# A minibinder for a halobacterial LUD domain-containing protein

The starting design is a 73-residue minibinder that lays a helix and a strand against its target, a LUD domain-containing protein from Halobacteria.

Target sequence: MTTDSMKSTTEQFVDRLEEFGVSWTITRPDEAETAITSAATTPAVGVSPAIDGVSLPPTVDQALSPSTLDAAATGVTEATLGVADYGSLVIPTTRAGIEPVSLFADQHIAVLSERDIVPGMDDALAERGDAFRTDDWSGIIATGPSATADMGALVTGAHGPKTVHAIIVQS

Starting binder: SERRARLRADLEEQVRELIRVGREEGLGYLEVIIGDNVLFVQGIPAERLAALEPEPSVEITPDSTTIRAVLPR

Computed backbone of the complex, before any changes:
């Protein structure tokens, strides 16, 4: 007789986050501002998540410039998907500012809807099915924090953040 | 380290999954740049690949950080 326990997709996702040292919080949409404020090291910059009921706190500067990006300790972005098998965050790159905000600061806070946590890569790519047939697409799949500040092989000065915090929004 | 080796193995498995599933979902071209903890991914649908004439292949740069694949159906 097996004694396996059944884990939800969210439970599987956060178990993998913890395995790679990514911290996380589950929150309601109207509490997301407080969750971001509590987790962020200032100065913070960010791009507003496209998640209903979620707004960035005033302490997160949305006026992105080279100087505010250089000064930021925290970058706040959305993730469009969480992939539970790997503990991976899919970060959109077609929205202005999200790529540098997600990669350059020492801390990345990724905000995602619990509904967008999927079991595996095949589920993640199925969500993009129309884009695969009609449009080019691009993205970043981030797994854990950067192990080193100097990654050498990254594209043009981009390196991953030293710490990552995932805010999972239950609607 | 052991943690780093596990992370690299998981990133490589994600790339293999991207290639396999991309073929199944109709992706014509896939490029993945592999960093320390991130994959930079670009895909072109098969319908939009007509201007490209690549052979089916996976290209790995000398530093083993870039994989390019033409995904025939």
């Amino acid at each position: 007789m097996t004694t396996d326990s059944m884990k939800s997709t969210t439970e599987q996702f956060v178990d993998r986050l913890e395995e790679f040292g990514v911290s996380w919080t589950i929150t309601r949409p109207d509490e997301a501002e407080t969750a971001i404020t509590s987790a962020a090291t200032t100065p913070a910059v960010g791009v507003s998540p496209a998640i209903d009921g979620v707004s960035l706190p005033p302490t997160v500067d949305q006026a992105l410039s080279p100087s505010t990006l250089d000064a930021a300790a925290t970058g706040v972005t959305e993730a469009t998907l969480g992939v539970a098998d790997y503990g991976s965050l899919v970060i959109p790159t077609t929205r202005a500012g999200i790529e540098p905000v997600s990669l350059f600061a020492d801390q990345h806070i990724a905000v995602l809807s619990e509904r967008d946590i999927v079991p595996g890569m095949d589920d993640a790519l199925a969500e993009r099915g129309d884009a695969f047939r009609t449009d080019d697409w691009s993205g970043i799949i981030a797994t854990g924090p950067s192990a080193t500040a100097d990654m050498g092989a990254l594209v043009t000065g981009a390196h991953g953040p030293k710490t990552v915090h995932a805010i999972i929004v239950q609607s | 380290s052991e943690r780093r080796a596990r992370l690299r193995a998981d990133l490589e498995e994600q790339v293999r999954e991207l290639i396999r599933v991309g073929r199944e979902e109709g992706l014509g071209y896939l490029e993945v740049i592999i960093g320390d903890n991130v994959l930079f991914v670009q895909g072109i649908p098969a319908e939009r690949l007509a201007a490209l004439e690549p052979e089916p292949s996976v290209e790995i740069t000398p530093d083993s950080t870039t994989i390019r694949a033409v995904l025939p159906r």

The binder's second strand and the preceding loop pair, backbone to backbone, with target W137, G139, I141 and T143. Its first helix rests on target F20, Y86, M121 and L125. All structures and mutation effects here are computed predictions, not measurements. Each candidate is made from the incumbent, the best design so far, and compared with it.

## The first helix and the paired strand

Does G22K make this binder stickier to the target? No, it is predicted to be far less sticky. Binder G22 only grazes target L125, and with lysine there, no reliable binding arrangement emerges. This part of the helix may lack room for a long, charged side chain.

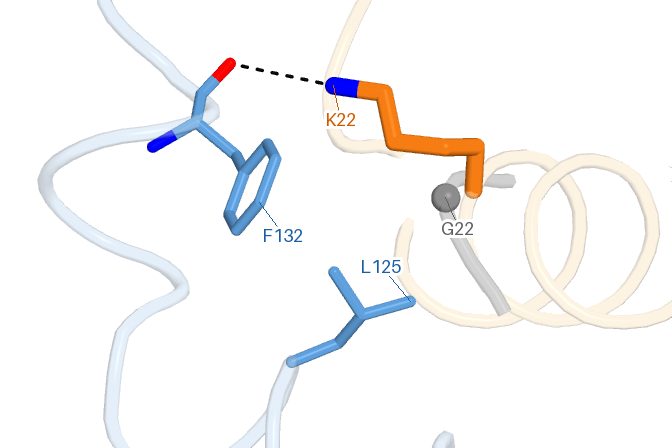
G22K beside target L125 and F132, with the old side chain gray, the new one orange and target residues blue. Throughout, dashed lines are the polar contacts of just the one model drawn; only those that persist from model to model count as bonds in the text.

Would the L39Y candidate outcompete the incumbent? No, it is expected to lose heavily. Binder L39 lies against target I141 and hydrogen-bonds to its backbone. The tyrosine version cannot be placed confidently, perhaps because the ring is too bulky.

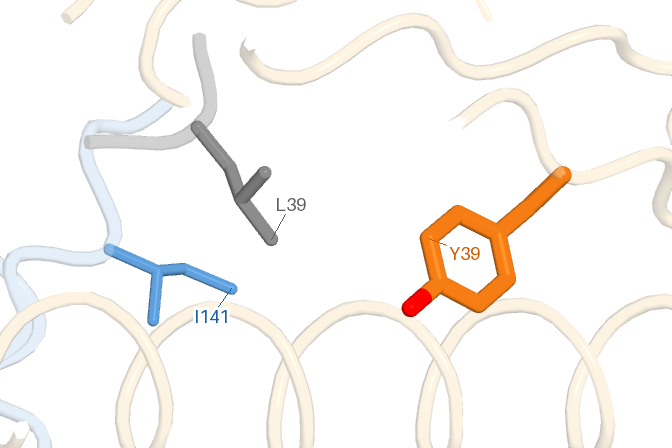
L39Y overlaid on the earlier design's pose, beside target I141.

Is E25D/L27M/F40L/P45E a stronger binder? No, it is predicted to be much weaker, with no settled position. In the incumbent, L27 touches target W137, F40 meets target L103 and I140, and P45 meets target D135. Disturbing any of these could matter.

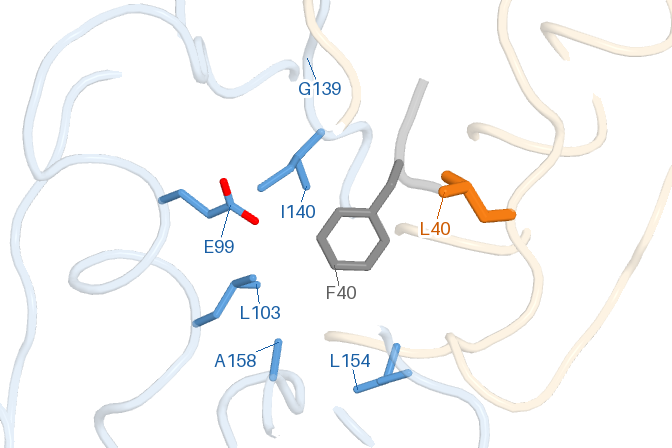
F40L overlaid on the earlier pose, near target L103, I140 and L154.

Is D10S/I33K/D36E/L39R harmful or helpful? Very harmful, by prediction, leaving the docking uncertain. The mutations remove the acid that pairs with target R16, lengthen a loop residue bonded to target S146, and bring a charge beside hydrophobic target I141. Their effects cannot be separated here.

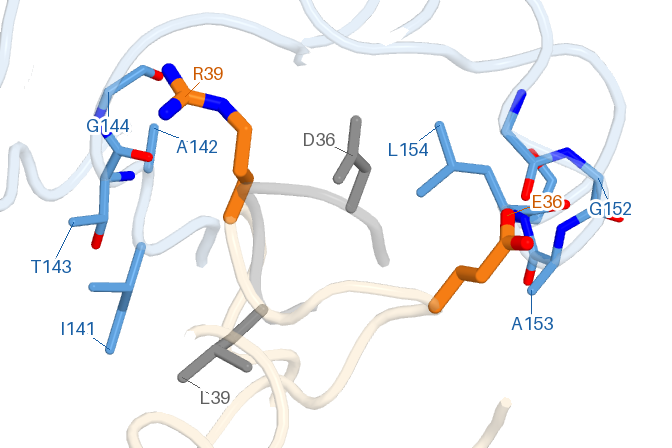
L39R and D36E overlaid on the earlier pose, near target I141, T143 and M151.

Does L39V strengthen, weaken or preserve binding? It greatly weakens predicted binding, and no convincing complex appears. Valine is hydrophobic and suits strands, but is shorter than leucine. Together with the tyrosine result, this suggests that the site beside target I141 is selective about shape.

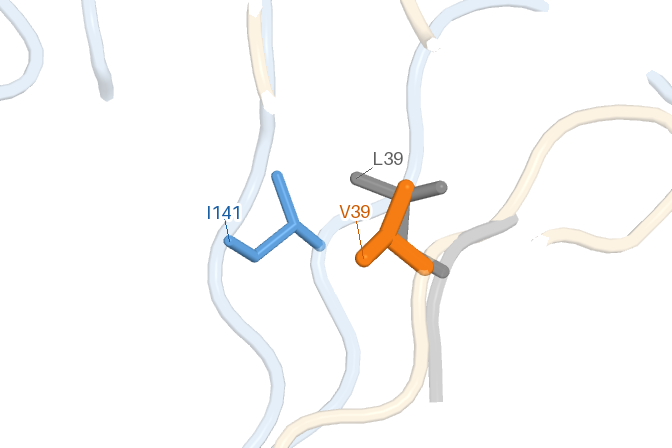
L39V beside target I141.

Does R6E/E13W/Q14I/D36I make the binder stickier? No, it is modelled as far less sticky, with no dependable placement. R6E reverses a charge paired with target E19. The isoleucines cannot reproduce the side-chain hydrogen bonds from Q14 to target S88 and T143, or from D36 to target S146. These losses may all contribute.

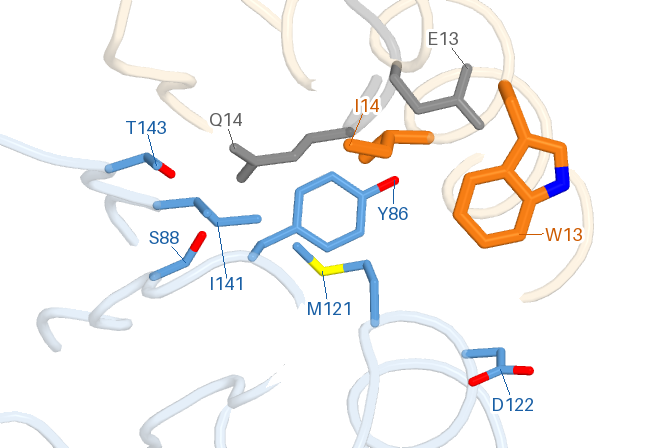
Q14I and E13W near target Y86, S88, M121 and T143.

Would R6H/N37S/G43M/T65Y outcompete the incumbent? No, it is expected to fall far behind, and its position on the target is unresolved. Binder N37 normally nestles against target G144, P145 and S146. Shortening it, or weakening R6's salt bridge to target E19, could be responsible, though no mutation is isolated.

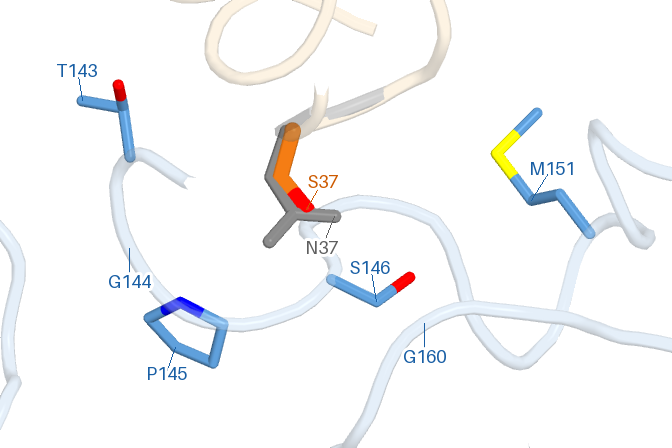
N37S beside target T143, G144, P145 and S146.

Is the G43Y candidate a stronger binder? Yes, it is predicted to be stronger, and it becomes the incumbent. The backbone hydrogen bond to target W137 remains, while the new ring settles against target F132 and W137. This aromatic packing seems to outweigh losses elsewhere, including binder L27's contact with the same tryptophan.

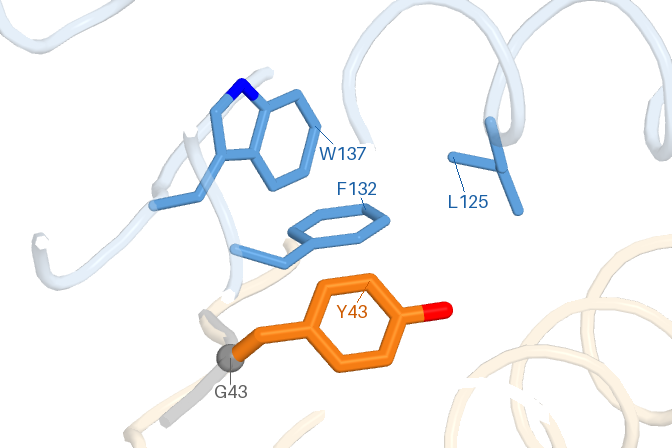
G43Y among target L125, F132 and W137.

## Polar contacts and the loop before the strand

Is R6Y/N37W/Q42H harmful or helpful? Harmful to predicted binding. Binder W37 reaches target L103, G160 and P161, and Y6 and H42 make new hydrogen bonds. However, the salt bridge to target E19 and the hydrogen bonds to target G144 and Y86 disappear. The added contacts apparently do not compensate.

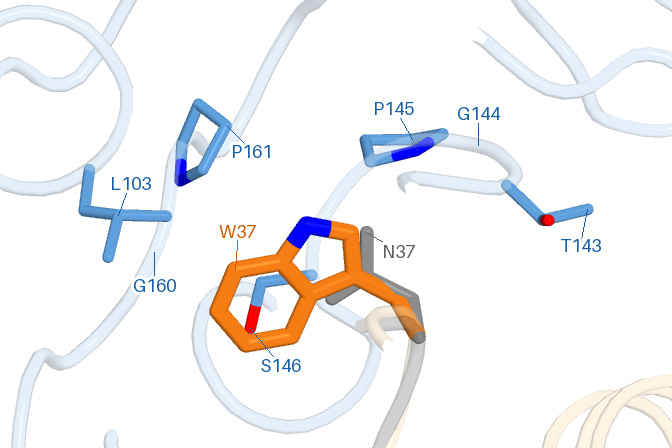
N37W near target L103, G144, G160 and P161.

Does D10S strengthen, weaken or preserve binding? It strengthens computed binding and is carried forward. Binder D10 forms a salt bridge with target R16 and touches target Y86, whereas serine lies against target F20. A small, neutral residue may suit these aromatic surroundings, though the contacts do not clearly explain the gain. D10S also appeared in an earlier losing combination, so a group's result can hide a useful mutation.

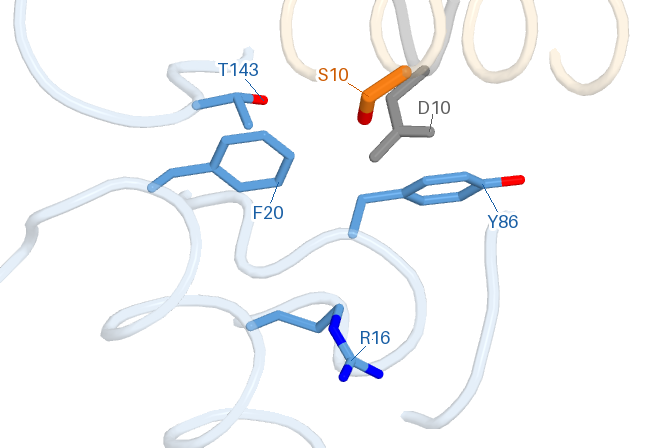
D10S among target R16, F20, Y86 and T143.

Does E17D/L27A/D36P make the binder stickier? Yes, stickier by prediction, and all three are kept. Binder D17 retains the contact with target M121 and adds a hydrogen bond to target Y86, while binder R20 gains a salt bridge to target D122. A27 loses steady contact with target F132, and P36 gives up hydrogen bonds to target S146, A147 and T148. Proline may compensate by stiffening the loop, but its individual effect is unknown.

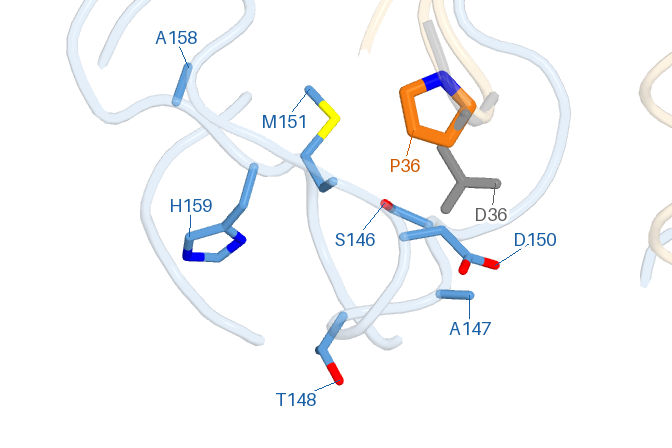
D36P near target S146, A147, T148 and M151.

## Around target I140, I141 and L154

Would V21A/V38A/F40K/I44V outcompete the incumbent? Yes, it is predicted to, and it takes over. Like phenylalanine, binder K40 lies against target I140 and L154. It loses target L103 but adds a salt bridge to target E99 and a hydrogen bond to the backbone of target L154. Lysine's hydrocarbon stem and charged tip plausibly suit this mixed surface, although the other mutations may share the credit. Binder A21 still touches target D122 and L125, and A38 still touches target A142.

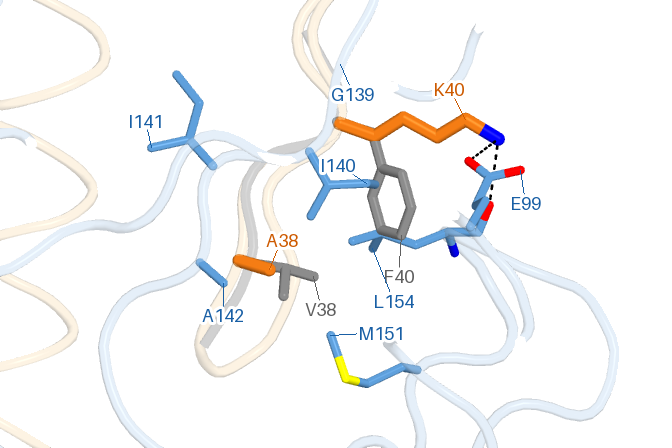
F40K and V38A near target E99, I140, A142 and L154.

Is the L18V candidate a stronger binder? No, it is modelled as weaker. Binder L18 spans target M121 and I141, whereas valine reaches only the methionine. Binder V41 also loses touch with target I141, suggesting that leucine's length supports packing where helix and strand meet.

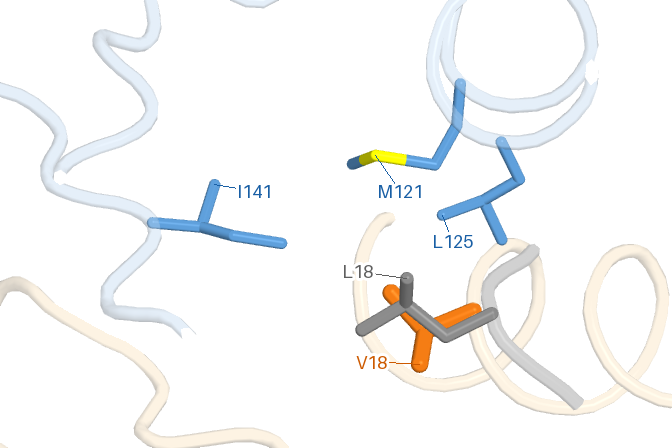
L18V beside target M121, L125 and I141.

Is G35L harmful or helpful? Very harmful, according to the prediction. Binder G35 merely brushes target L154, and leucine finds no lasting contact. Binder I33, P36 and A38 lose their packing against target L154, M151 and A142, respectively. Glycine may permit a loop shape that positions these neighbors.

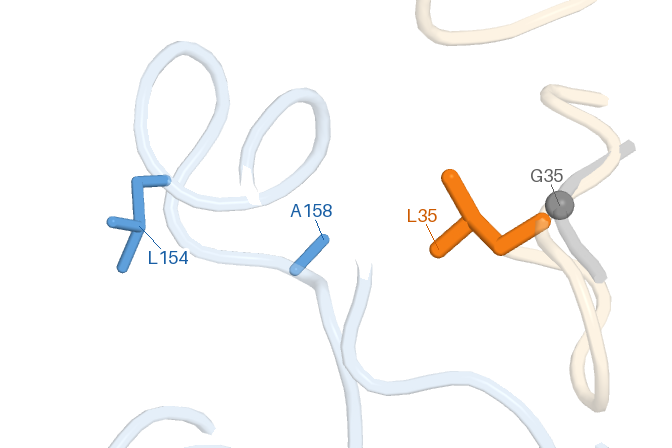
G35L near target L154 and A158.

Does L30A/G35L/E53G strengthen, weaken or preserve binding? It weakens predicted binding, though less severely than G35L alone. None of these positions holds the target steadily before or after, yet binder I33 and K40 both lose their grip on target L154. This again suggests an altered loop; the contacts leave the milder penalty unexplained.

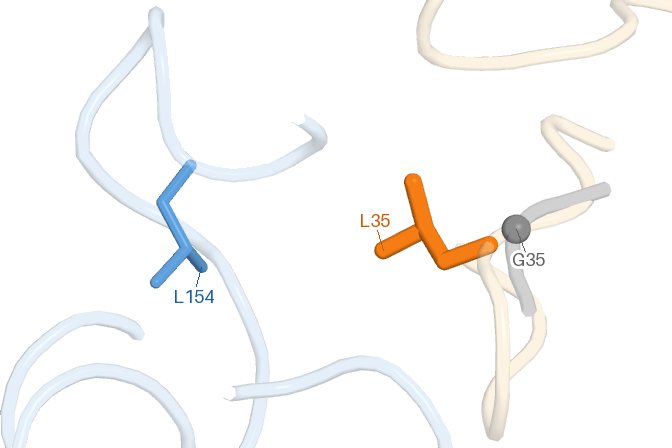
G35L beside target L154.

## The whole interface

The best design carries D10S/E17D/V21A/L27A/D36P/V38A/F40K/G43Y/I44V. It is predicted to bind far better than the start, with a confidently modelled interface.

Final binder: SERRARLRASLEEQVRDLIRAGREEGAGYLEVIIGPNALKVQYVPAERLAALEPEPSVEITPDSTTIRAVLPR

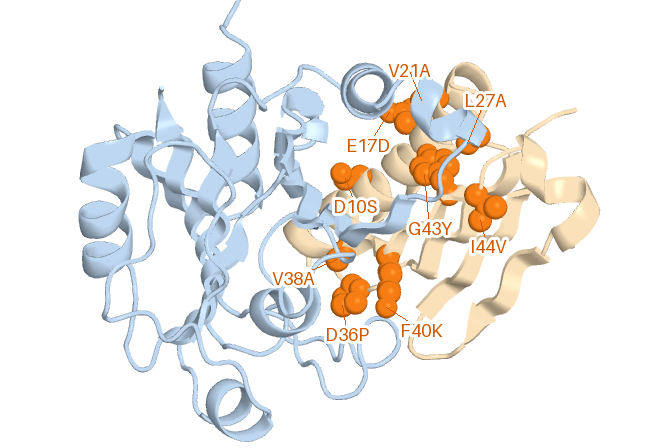
The final complex, with the target pale blue, the binder pale orange and side chains that differ from the start as orange spheres.

The predictions favor backbone pairing through binder positions 37, 39, 41 and 43. Along that stretch, they favor an aromatic ring at 43 for target F132 and W137, and leucine at 39. Lysine at 40, facing target E99, and asparagine at 37 also look suitable, though both are tested only in combinations.

On the binder's helix, the favored design has a small, neutral serine at 10, hydrogen-bonding Q14 and D17 facing target S88 and Y86, and leucine at 18 to reach target I141. The predictions argue against shortening binder L18 or L39, putting tyrosine at 39, or replacing G22 or G35 with large side chains, even though those glycines scarcely contact the target.